Q: The target is a PadR-like family transcriptional regulator from Microbacteriaceae: MTVKHSLLALLTLGPAYGLQLRDELVARAPHRTGINVGQVYGTLDRLQKAGHIISAGVTDDNLPLYTLTDGGREEAQAWLSAPSGIDALDWTEMLDQVLVCSSVPGAPWRALVADYRRLWLGRAGSPRESEGPQAAMSARAVAESARAAVAWLDAAEQTFSGNSPAAGFSRRRPRRGRPALVL

The starting design is a 64-residue minibinder: MKINKKNYEIVKSLAEKMHKIPPDDYAAIEDIIQEGKKKLGDDFSDNGDLFDPYGEELEKYLED

How does it sit on the target?

A: All structures and binding effects here come from evaluating computer-modelled interfaces, not from measurement. On the binder's second helix, Tyr26 lies against target Tyr17, Leu19 and Pro174, while Glu30 and Ile33 meet target Tyr41. On its third helix, Phe44 and Ser45 rest along the target helix that carries Tyr41, Asp45 and Arg46.

Q: Which direction does the predicted affinity move with D24V?

A: Sharply downward. Binder Asp24, in a loop, only grazes target Arg175, yet with valine there is no reliable bound pose. So slight a contact does not explain the drop; perhaps the branched side chain disfavors the loop's shape. The starting design remains the baseline.

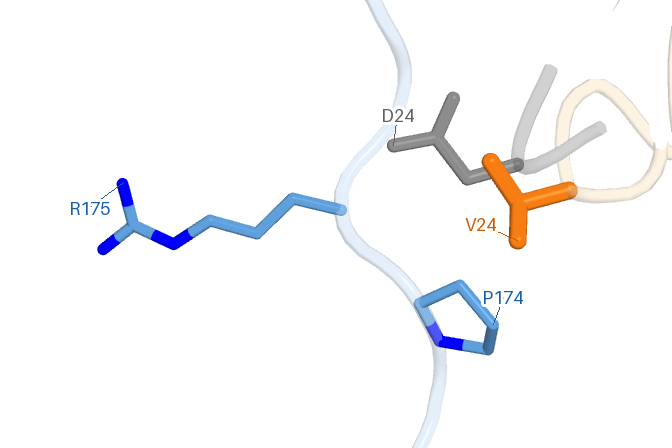
D24V laid onto the earlier design's pose, with the old side chain gray, the new one orange, and target Pro174 and Arg175 blue. Each close-up shows one of several predicted models, with close polar atoms joined by dashes; the description keeps to bonds found in a majority of the models.

Q: Would A27V+G48V tighten or loosen the modelled grip?

A: Tighten it. In the binder's third helix, Val48 settles against target Gly38, which glycine hardly reached, and binder Ser45 gains packing on target Gly42 and Asp45. Binder Val27, like the alanine before it, makes only glancing contact. Valine plausibly fills the room above a target glycine, but neither replacement is tested alone. Both enter the baseline.

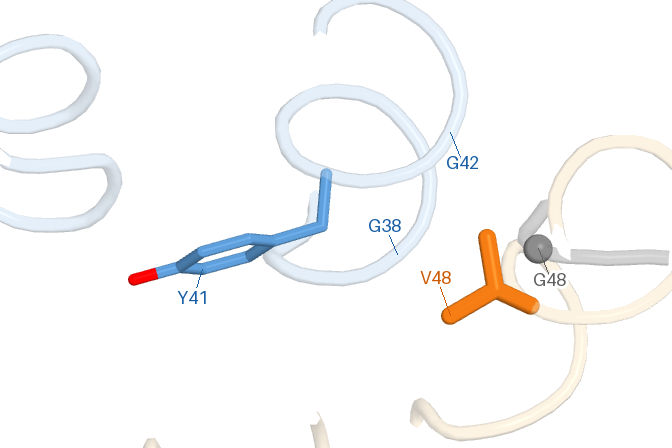
G48V beside target Gly38, Tyr41 and Gly42.

Q: Summarise the expected binding consequence of V48P.

A: Reduced binding. Proline still meets target Gly38 and adds Gln39, but contacts shift elsewhere. Some appear, while binder Tyr26, Ile33 and Ser45 lose their packing on target Tyr17, Val37 and Gly42, respectively. Proline lacks a backbone amide hydrogen and may distort the helix. Val48 stays in the binder.

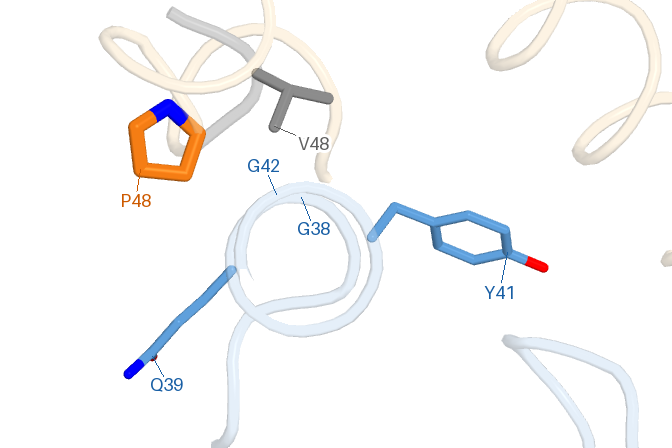
V48P with target Gly38, Gln39, Tyr41 and Gly42.

Q: Tighter or looser predicted binding after D24P+D46H?

A: Far looser. In the baseline, binder Asp24 rests on target Arg175 and binder Asp46 brushes target Arg46; the mutant cannot be placed with confidence. Proline might strain the loop, though the histidine could also contribute. Neither is kept.

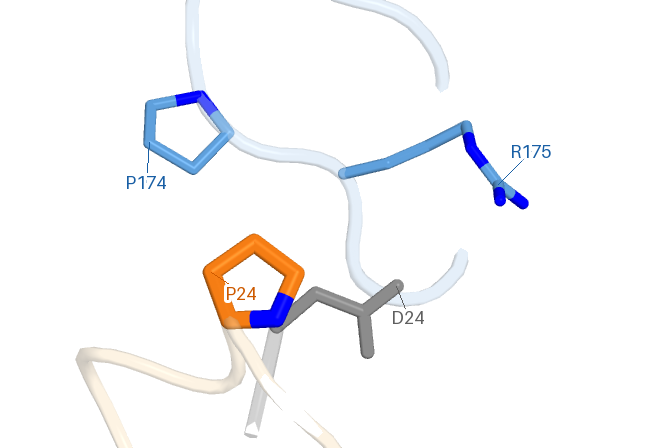
D24P near target Pro174 and Arg175.

Q: Where does the computed affinity go with D24K+D46A?

A: Nowhere much. Binder Lys24 trades target Arg175 for packing on Pro179 and a backbone-to-backbone hydrogen bond with Ala180, while binder Ala46 has no lasting contact. Unless the replacements offset each other, neither negative charge seems essential. The baseline is unchanged.

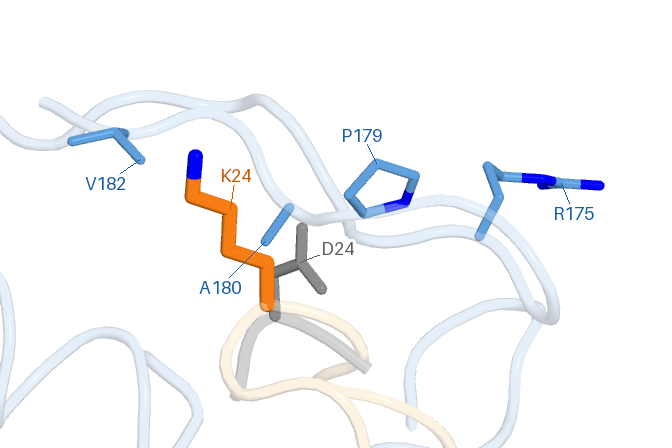
D24K with target Arg175, Pro179, Ala180 and Val182.

Q: Would I33M be expected to tighten or loosen the grip?

A: Tighten it. In the binder's second helix, methionine lies against target Val37 and Tyr41, just as isoleucine does, so the contacts alone don't explain the gain. A longer, flexible side chain may fit this hydrophobic patch more closely, and methionine generally suits helices. I33M is carried forward.

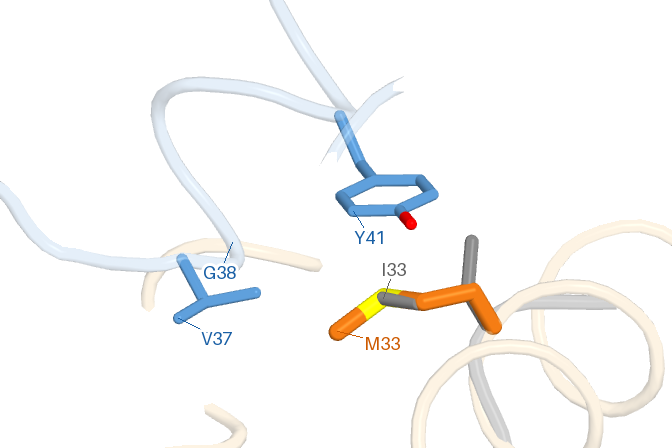
I33M beside target Val37, Gly38 and Tyr41.

Q: What is the predicted binding consequence of D25G+E30I?

A: Greatly reduced binding. In the baseline, binder Asp25 touches target Gly177, and binder Glu30 hydrogen-bonds to target Tyr41 while nestling against it, Leu63 and Pro64. The mutant has no dependable pose. Isoleucine cannot make that hydrogen bond, and glycine may slacken the loop, but their effects can't be separated here. Both are dropped.

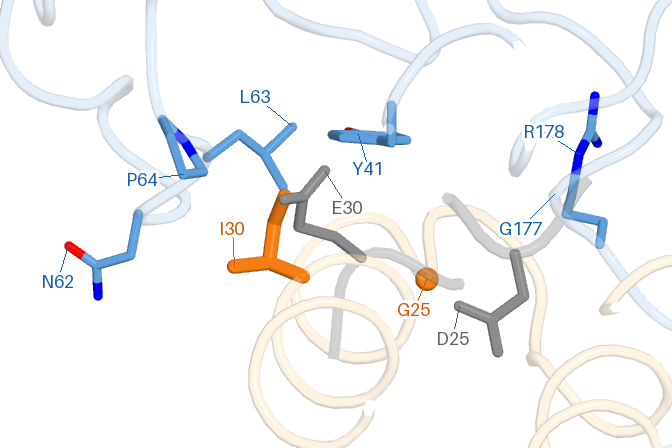
D25G+E30I with target Tyr41, Leu63, Pro64 and Gly177.

Q: Tighter or looser in the model after Y26M+K37R?

A: Looser. Binder Met26 keeps the packing on target Tyr17, Leu19 and Pro174 and adds Leu63, but loses tyrosine's contact and hydrogen bond with target Asp23. Binder Arg37 hydrogen-bonds to target Tyr66, as lysine does. Losing the tyrosine is the likelier cause, though it isn't isolated. The baseline holds.

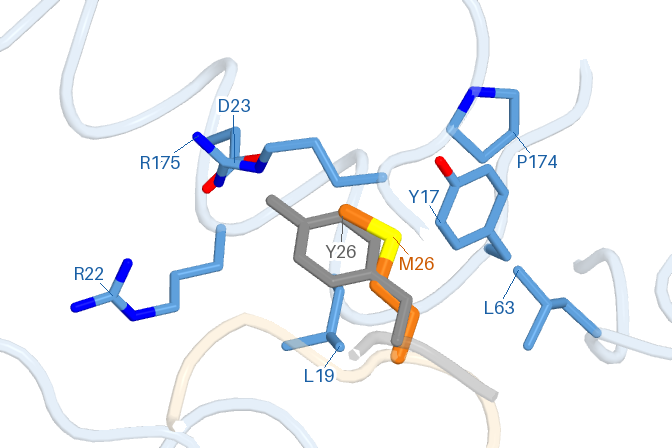
Y26M among target Tyr17, Leu19, Asp23, Leu63 and Pro174.

Q: Which way does the expected affinity move with D25N?

A: It stays about level. Asparagine sits more lightly on target Gly177 than aspartate does, while binder Val27 and Asp49 gain packing on target Asp61 and Gly38, respectively. This loop position appears not to need its charge. The replacement is not adopted.

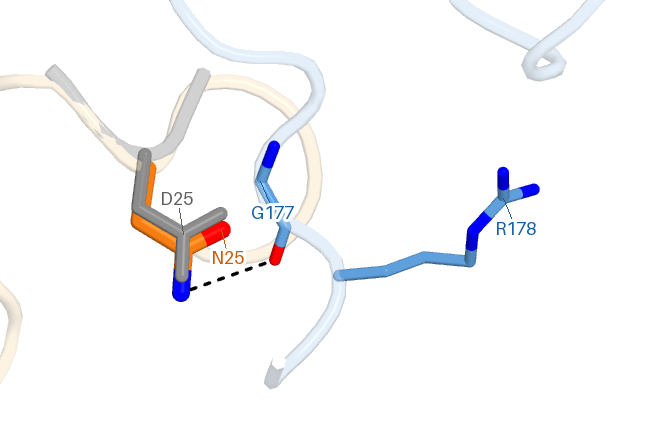
D25N near target Gly177 and Arg178.

Q: Would D42E tighten or loosen the computed grip?

A: Neither, likely. Binder Asp42, in a loop, just reaches target Lys49 in the baseline, and glutamate makes a hydrogen bond to it involving the backbone. Both offer a negative charge near the lysine, which may be why the extra length matters little. Aspartate stays.

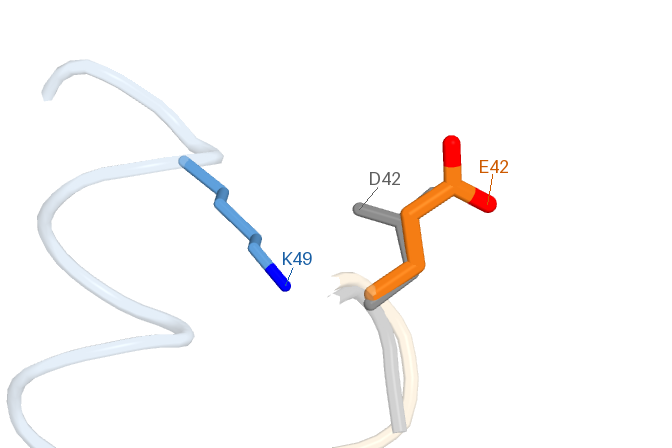
D42E beside target Lys49.

Q: Sum up what P22G is predicted to do to binding.

A: Binding is essentially unaltered. Binder Pro22 skims target Arg178, and glycine makes no consistent contact. This loop residue seems to contribute little to the interface, and the baseline stands.

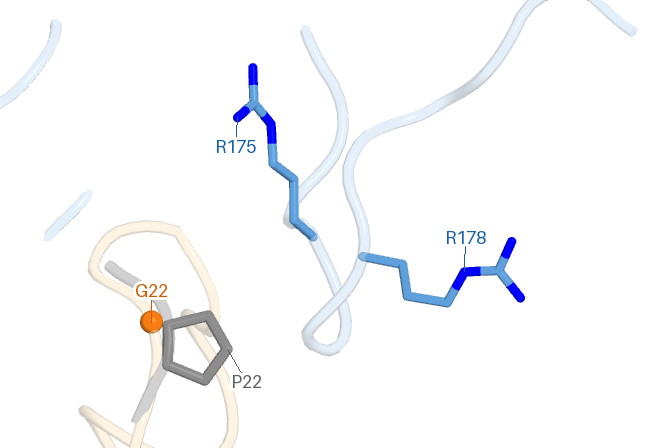
P22G with target Arg175 and Arg178.

Q: Tighter or looser modelled binding after D49I?

A: Tighter. In the binder's third helix, Ile49 keeps aspartate's backbone hydrogen bond to target Asn36 and also presses against that residue. Binder Val48 now reaches target Tyr41, and binder Asp52 gains a backbone hydrogen bond to target Asn36. A nonpolar side chain is easier to bury than a charged one, which may help the helix settle. This mutant becomes the baseline.

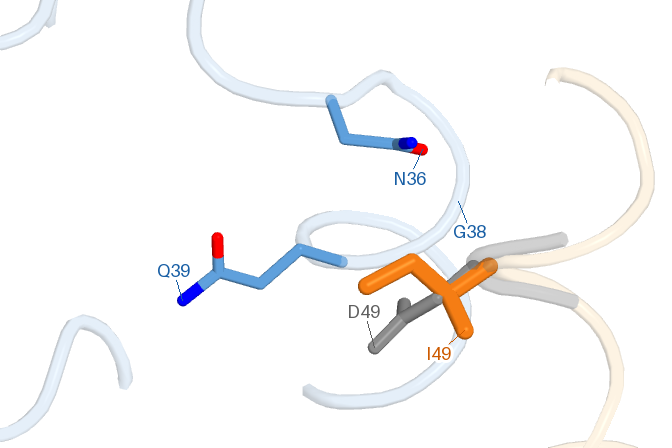
D49I beside target Asn36, Gly38 and Gln39.

Q: In which direction does P22S take the predicted affinity?

A: Nowhere; it stays about the same. Neither proline in the current baseline nor serine holds a steady contact with the target. The backbone hydrogen bond from binder Asp52 to target Asn36 disappears at no evident cost. Proline is retained.

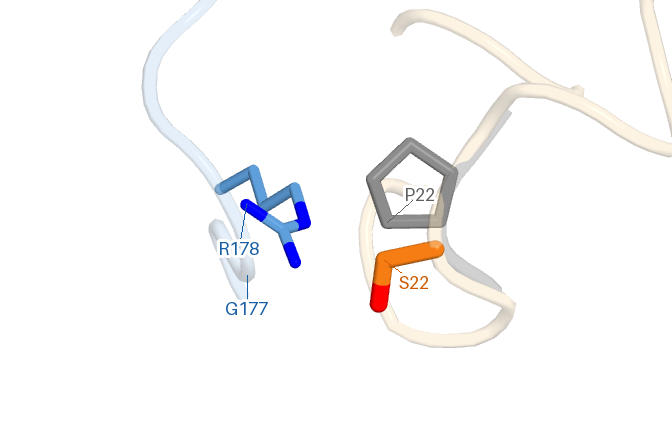
P22S near target Gly177 and Arg178.

Q: Would E30D tighten or loosen the predicted hold?

A: Loosen it greatly. Binder Glu30 hydrogen-bonds to target Tyr41 and lies against Leu63 and Pro64, whereas aspartate yields no convincing bound arrangement. The charge is the same but the side chain is one methylene shorter, which suggests that reach is what matters. Glutamate stays.

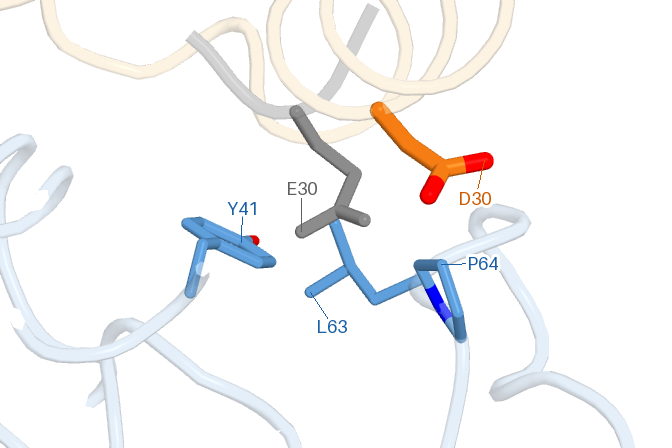
E30D with target Tyr41, Leu63 and Pro64.

Q: Summarise the computed binding consequence of E30D+D64N.

A: Greatly reduced binding, with no trustworthy pose. Binder Asp64, at the chain's end, has no stable target contact in the baseline. E30D alone produces such a loss, presumably by pulling back from target Tyr41, and D64N does not rescue it. Neither is carried forward.

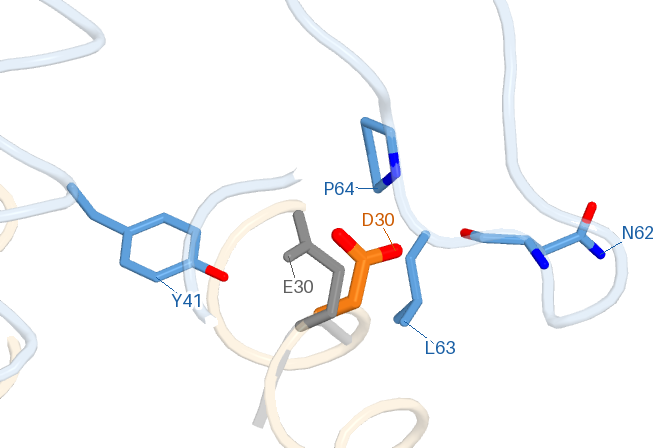
E30D laid onto the earlier design's pose, with target Tyr41, Asn62, Leu63 and Pro64.

Q: Which design comes out best overall?

A: The one carrying A27V+I33M+G48V+D49I, which has a confidently modelled interface and is predicted to bind far better than the start: MKINKKNYEIVKSLAEKMHKIPPDDYVAIEDIMQEGKKKLGDDFSDNVILFDPYGEELEKYLED

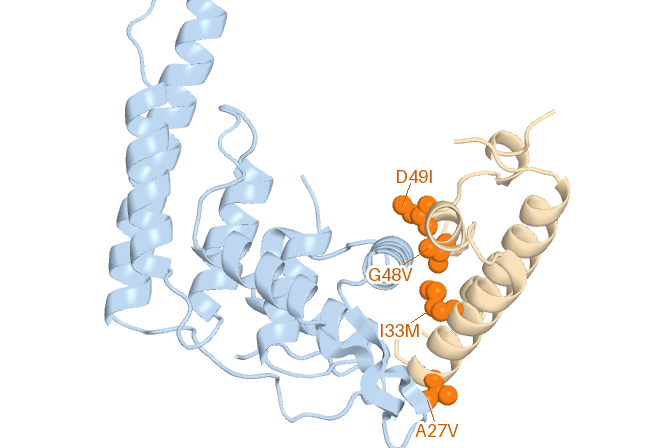
The whole final complex, with the target pale blue, the binder pale orange, and side chains that differ from the start as orange spheres.

Q: What does this target want from a binder?

A: The predictions favor an interface built around target Tyr41, which binder Glu30, Met33, Phe44 and Val48 all touch. On the binder, position 30 calls for glutamate's length and hydrogen bonding, and 33 does better with methionine than isoleucine. Nonpolar side chains suit the third helix where it faces target Asn36 and Gly38: isoleucine at 49 and probably valine at 48, whose gain comes together with A27V.

Tyrosine appears preferable at binder position 26, where it covers target Tyr17, Leu19 and Pro174 and, in the final design, hydrogen-bonds to target Arg22 and Asp23. Binder Lys37 hydrogen-bonds to target Tyr66. Binder Asp42 and Asp46 form salt bridges with target Lys49 and Arg46, though the latter bridge may be dispensable.

The predictions tolerate glycine or serine at binder position 22 and asparagine at 25. They argue against shortening the binder's Glu30, putting proline at 48, or placing a backbone-restricting residue, valine and possibly proline, in the loop at 24.